Biochemist: The site on mRNA interferase HigB mixes aromatic and charged side chains on helices with loops of exposed backbone. How does a nanobody satisfy greasy and polar groups so close together?

The target is: MHIISQKKLRDFWTIQPKAELDLRKWYAFVRRCHWRNSADIKAVFATASFFRGNRVVFNIGGNNFRLVVKMVYQSFRVYVRFVGTHAEYDRIDAETI

The starting nanobody is: QVQLQESGGGLVQAGGSLRLSCAASGGTSSILSMAWFRQAPGKAREFAAGIITGDGRTDYEDSVKGRFTISRDNAKNTMYLQMNSLKPEDTAVYYCAALRIDLRGLGISEEYVDYWGKGTQVTVSS

Structural biologist: Mostly through CDR3, which runs along target V44 to T47 and reaches D22, K25, W26, F29 and R32. Numbering is sequential along each chain, not an antibody scheme. Every structure and effect here comes from prediction rather than measurement.

Biochemist: Take D to N at position 114 in CDR3. The aspartate forms a salt bridge with target K25 but sits near the like-charged D22.

Structural biologist: That gives a predicted loss, with no reliable pose. The salt bridge may matter more than the repulsion in this sequence.

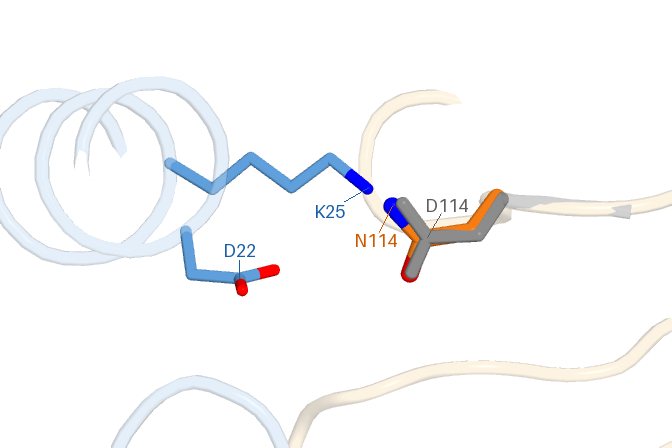
D to N at position 114, overlaid on the parent pose near target D22 and K25, with the old side chain gray, the new orange and target residues blue. These views use one predicted model apiece and draw its polar contacts as dashes; the text counts only contacts that most of the models share.

Biochemist: What about L to N at position 32 with D to A at position 102? In CDR1, L32 rests on target G62. In CDR3, D102 packs against target F45 and T47 and hydrogen-bonds to A46 and T47.

Structural biologist: The pair underperforms in silico. Its placement is uncertain, and neither mutation can be blamed alone.

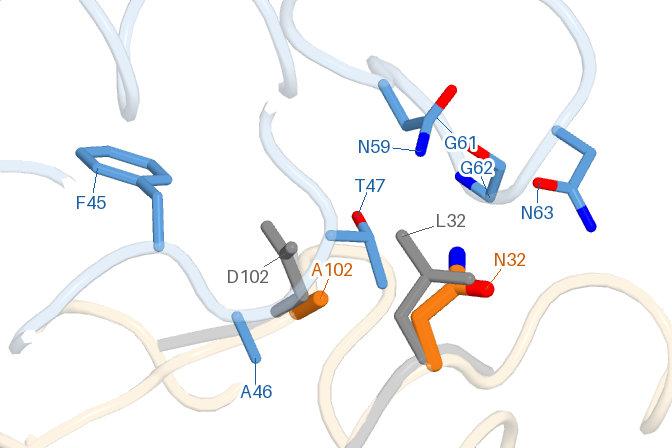
L to N at position 32 and D to A at position 102, overlaid on the parent pose near target F45 to T47 and G62.

Biochemist: And L to V at position 32, against that same glycine?

Structural biologist: It is predicted to diminish binding. No dependable pose emerges, but valine may be too short to reach G62.

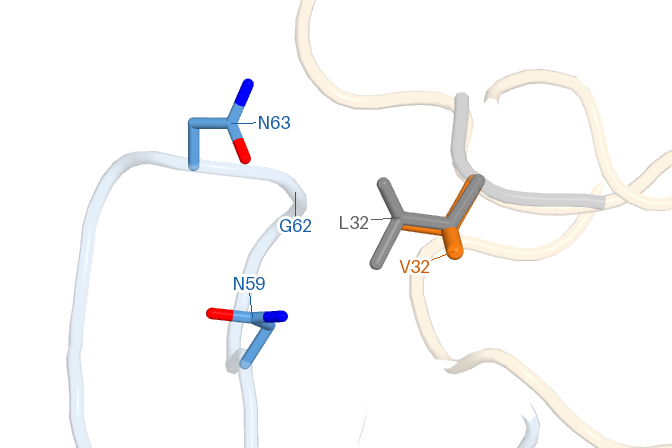
L to V at position 32, near target N59, G62 and N63.

Biochemist: V to E at position 113? This CDR3 valine only grazes target K25.

Structural biologist: A predicted loss, without a trustworthy pose. So faint an original contact does little to explain it.

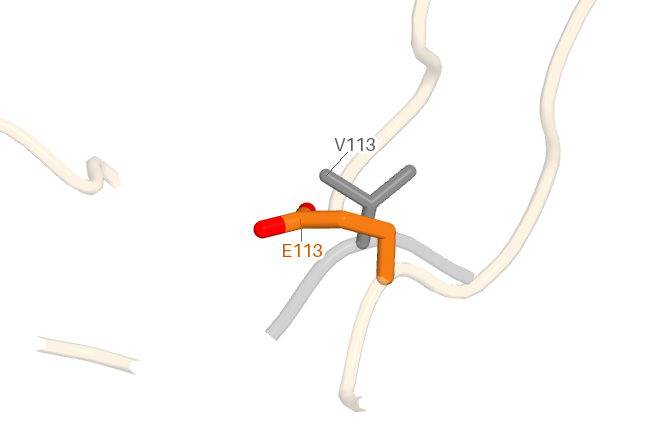
V to E at position 113, overlaid on the parent pose, with no target residue close enough to draw.

Biochemist: How does D to S at position 114 fare, between target D22 and K25?

Structural biologist: It underperforms in silico and has no clear placement. Like asparagine, serine gives up the salt bridge, a plausible shared cause.

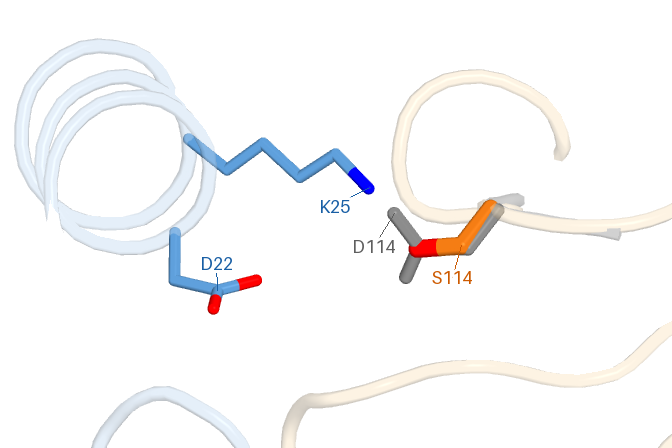
D to S at position 114, overlaid on the parent pose near target D22 and K25.

Biochemist: Consider I to F at position 101 with Y to F at position 112, both in CDR3. I101 packs against target W26 and F45, while Y112 lies on F29 and hydrogen-bonds to R32.

Structural biologist: Together they give a predicted gain and become the parent sequence. F101 contacts target D22, K25 and W26, and F112 contacts K25 and F29. The rings probably cover the helix well enough to offset the lost hydrogen bond and binder R100's new proximity to K25. Their separate contributions are unknown.

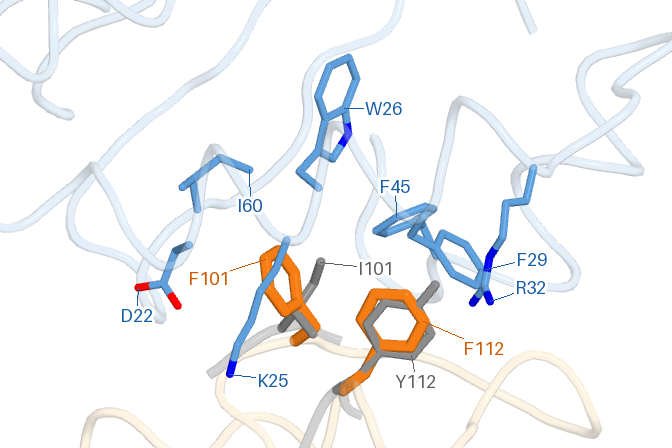
I to F at position 101 and Y to F at position 112, near target D22, K25, W26, F29 and R32.

Biochemist: Now F to Y at position 101 with G to S at position 107? F101 has those helix contacts, and G107 in CDR3 just brushes target F29 and V44.

Structural biologist: The predicted loss is large, and the pose is unresolved. Either the added hydroxyl or reduced loop flexibility could be responsible.

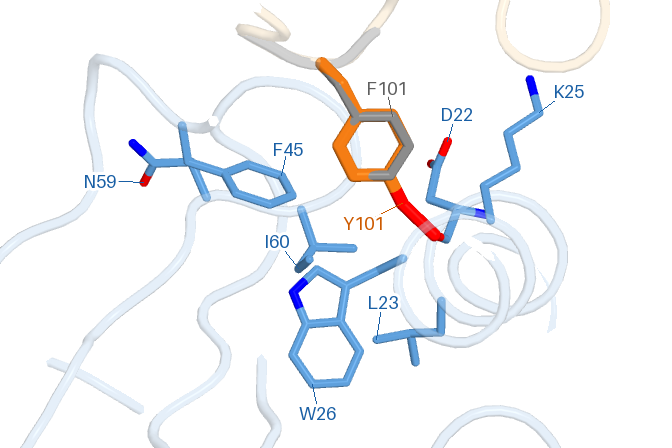
F to Y at position 101, near target D22, K25, W26 and F45.

Biochemist: What of D to A at position 102 alone? The aspartate packs along target F45 to T47 and hydrogen-bonds to A46 and T47.

Structural biologist: This variant outperforms in silico and becomes the parent sequence. Alanine keeps the backbone hydrogen bond to A46 and the packing on T47. Binder F101 now reaches target F45 and I60, while binder L103 trades F29 for V44. A small, uncharged residue seemingly lets its neighbors settle against the hydrophobic surface.

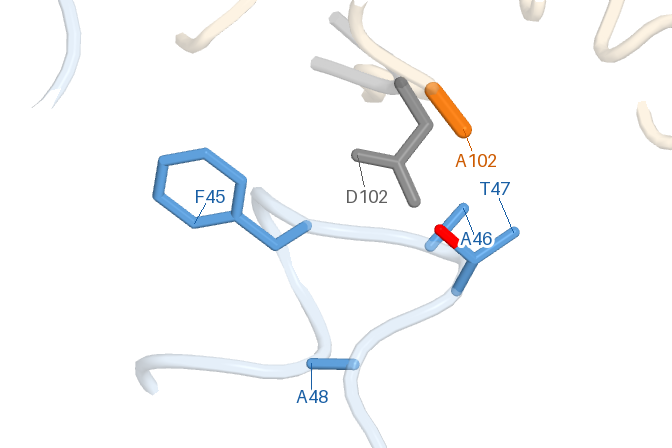
D to A at position 102, near target F45, A46 and T47.

Biochemist: And L to N at position 32 in this background, where leucine still touches target G62?

Structural biologist: The prediction is essentially unchanged, so leucine stays. Asparagine only skims G62 and N63. Binder R100 loses its backbone bond to G62, and F101 its contacts with K25 and W26, at no evident cost. The earlier pair's loss therefore seems to depend on the surrounding sequence.

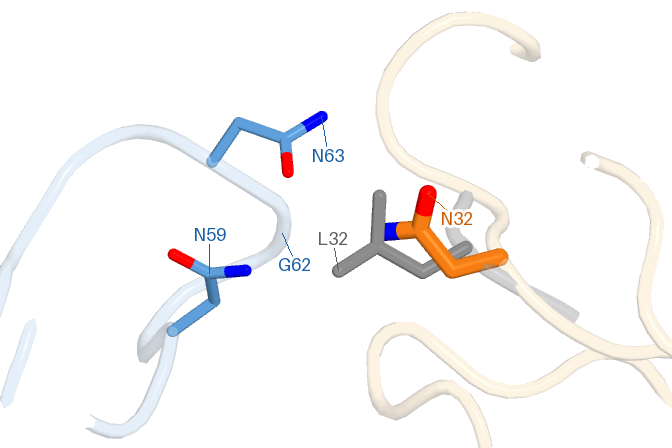
L to N at position 32, near target N59, G62 and N63.

Biochemist: L to D at position 103? That CDR3 leucine sits against target V44 and F45.

Structural biologist: It is predicted to diminish binding sharply, with no convincing pose. A carboxylate there would probably shed water without gaining a polar partner.

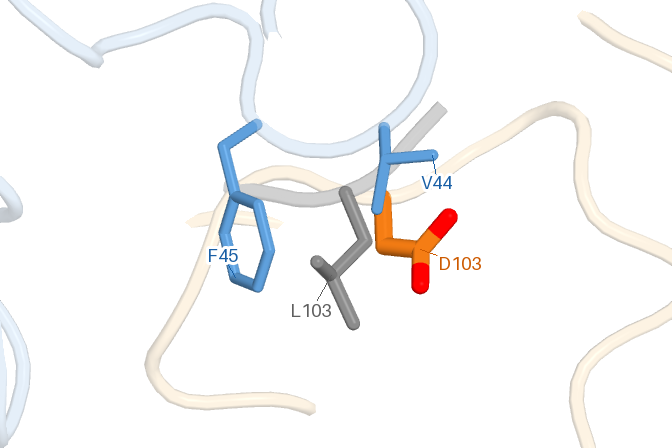
L to D at position 103, near target V44 and F45.

Biochemist: Then F to E at position 101, whose ring touches target D22, K25, W26, F45 and I60?

Structural biologist: A large predicted loss, and the complex is poorly defined. Glutamate likely sacrifices the ring's packing while bringing negative charge toward D22.

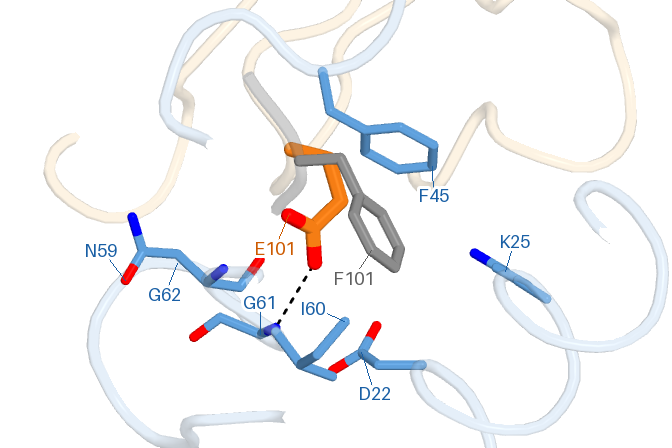
F to E at position 101, near target D22, K25, F45 and I60.

Biochemist: Does D to N at position 114 behave the same way in the current parent sequence? The aspartate still bridges to target K25 beside D22.

Structural biologist: Here it is predicted to boost binding, and it is carried forward. N114 hydrogen-bonds to D22, the backbones of binder E111 and V113 bond to K25, and binder R100 no longer crowds K25. With the loop repacked, backbone bonds can apparently replace the salt bridge, making it worthwhile to remove the repulsion.

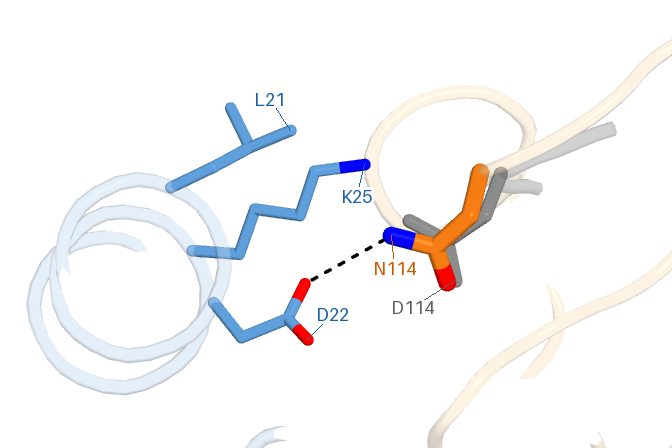
D to N at position 114, near target L21, D22 and K25.

Biochemist: A to R at position 102? Alanine makes the backbone bond to target A46 and touches T47.

Structural biologist: The variant underperforms badly in silico and yields no reliable pose. Arginine may be too bulky where the backbones meet.

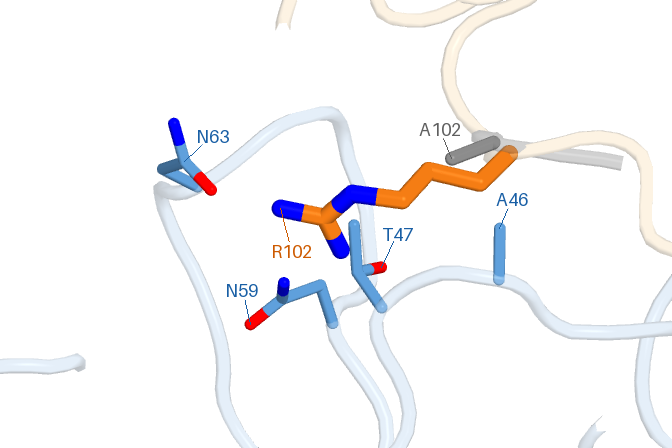
A to R at position 102, overlaid on the parent pose near target A46 and T47.

Biochemist: What about F to Y at position 101 by itself, amid target D22, K25, W26, F45 and I60?

Structural biologist: That brings a large predicted loss. Tyrosine hydrogen-bonds to the D22 backbone and still packs on D22, F45 and I60, but loses K25 and W26. Binder R100 also stops packing against D22. Accommodating the hydroxyl seems to shift the ring, at a cost one hydrogen bond cannot repay.

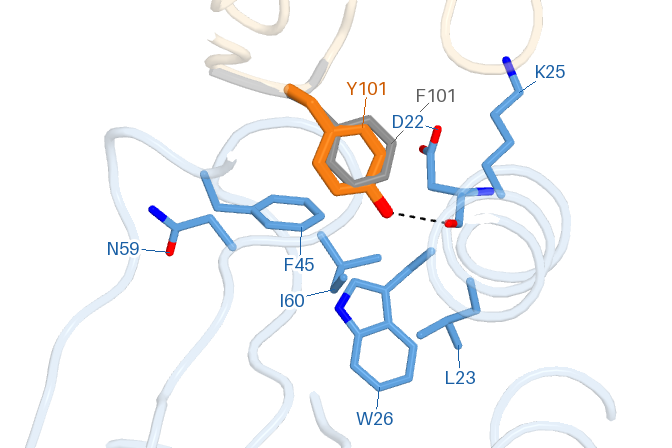
F to Y at position 101, near target D22, W26, F45 and I60.

Biochemist: Take A to P at position 102 with F to Y at position 112. A102 pairs with the backbone of target A46, and F112 lies against K25 and F29.

Structural biologist: These are predicted to diminish binding greatly, leaving the placement uncertain. Proline has no backbone NH to donate, which could disrupt the pairing, but the tyrosine may contribute too.

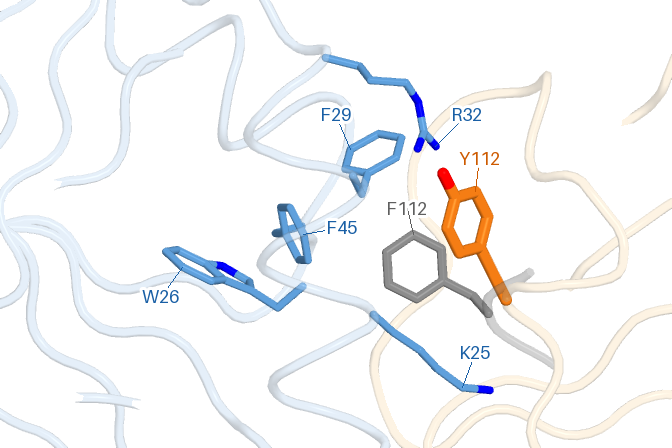
F to Y at position 112, overlaid on the parent pose near target K25, F29 and R32.

Biochemist: R to A at position 104? This CDR3 arginine makes a backbone bond to target V44 and packs on A46.

Structural biologist: It underperforms in silico. The backbone bond survives, but the A46 contact goes, as does binder F101's contact with W26. The long side chain probably helps seat the loop.

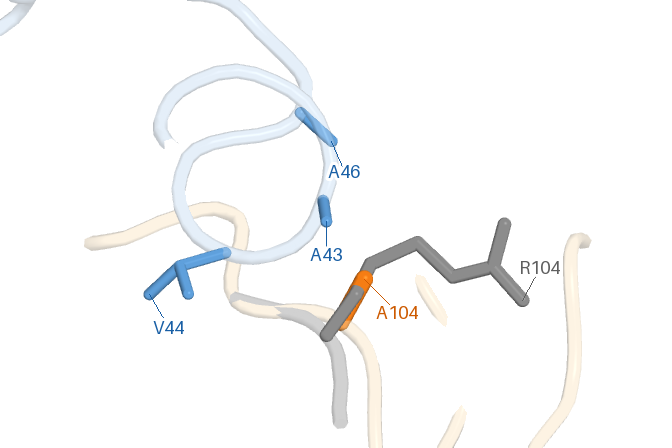
R to A at position 104, near target A43, V44 and A46.

Biochemist: And A to Y at position 102, beside target A46 and T47?

Structural biologist: The predicted loss is large, with no credible pose. As with arginine, the likely trouble is too little room.

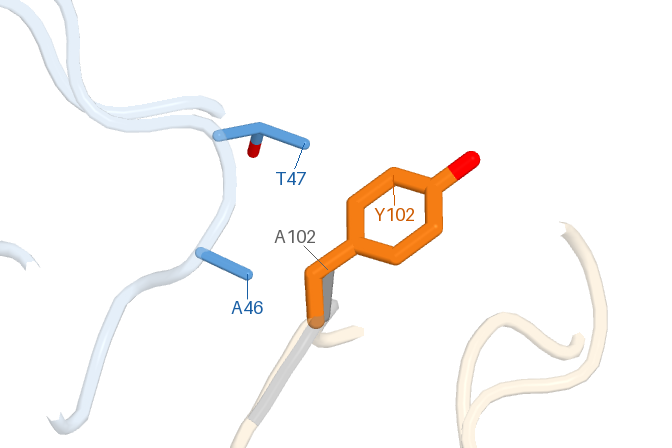
A to Y at position 102, near target A46 and T47.

Biochemist: How about F to P at position 101, where the ring spans the target helix, F45 and I60?

Structural biologist: It underperforms by a wide margin in silico. The pose is undetermined, but proline presumably both removes the aromatic packing and constrains the loop.

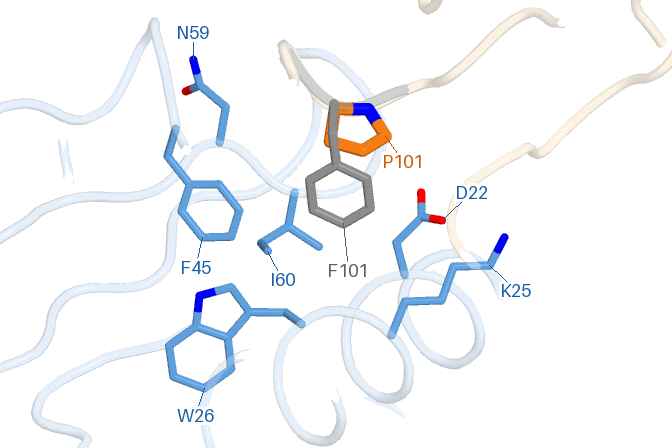
F to P at position 101, overlaid on the parent pose near target D22, W26, F45 and I60.

Biochemist: S to I at position 109? That CDR3 serine makes no consistent target contact.

Structural biologist: It gives a predicted gain and is kept. Isoleucine packs against target F29, although binder F101 lets go of K25. Covering more of that aromatic ring probably extends the hydrophobic interface.

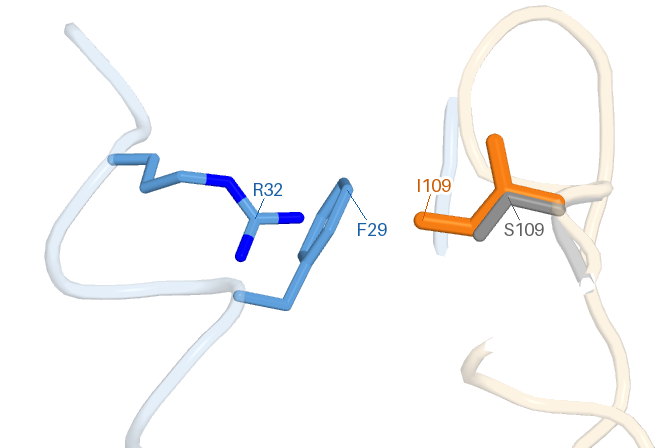
S to I at position 109, near target F29 and R32.

Biochemist: Which design comes out best overall?

Structural biologist: That one, carrying F101, A102, I109, F112 and N114. It far outperforms the starting nanobody in silico, and its interface is confidently predicted.

Its sequence is: QVQLQESGGGLVQAGGSLRLSCAASGGTSSILSMAWFRQAPGKAREFAAGIITGDGRTDYEDSVKGRFTISRDNAKNTMYLQMNSLKPEDTAVYYCAALRFALRGLGIIEEFVNYWGKGTQVTVSS

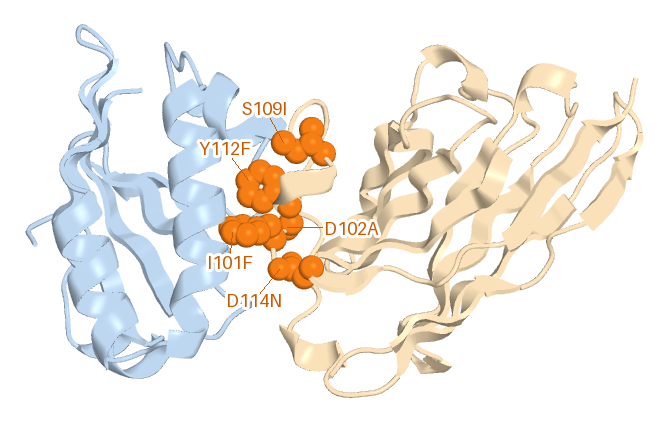
The final complex, with the target pale blue, the binder pale orange and side chains that differ from the start as orange spheres.

Biochemist: So what does this target want from a binder?

Structural biologist: The predictions favor a CDR3 that combines hydrophobic packing with backbone pairing. That means phenylalanine at 101 against target W26, F45 and I60, leucine at 103 against V44 and F45, and I109 and F112 around F29. Position 102 does best small and uncharged, pairing with the A46 backbone, while R104 bonds to the V44 backbone and rests on A46. At the polar edge, binder R100 forms a salt bridge with target D22, and neutral N114 is favored only in the repacked loop.

The predictions disfavor acidic residues at 101 and 103, tyrosine or proline at 101, bulk at 102 and trimming 104 to alanine. A mutation that loses in one background can still merit another look once its neighbors change.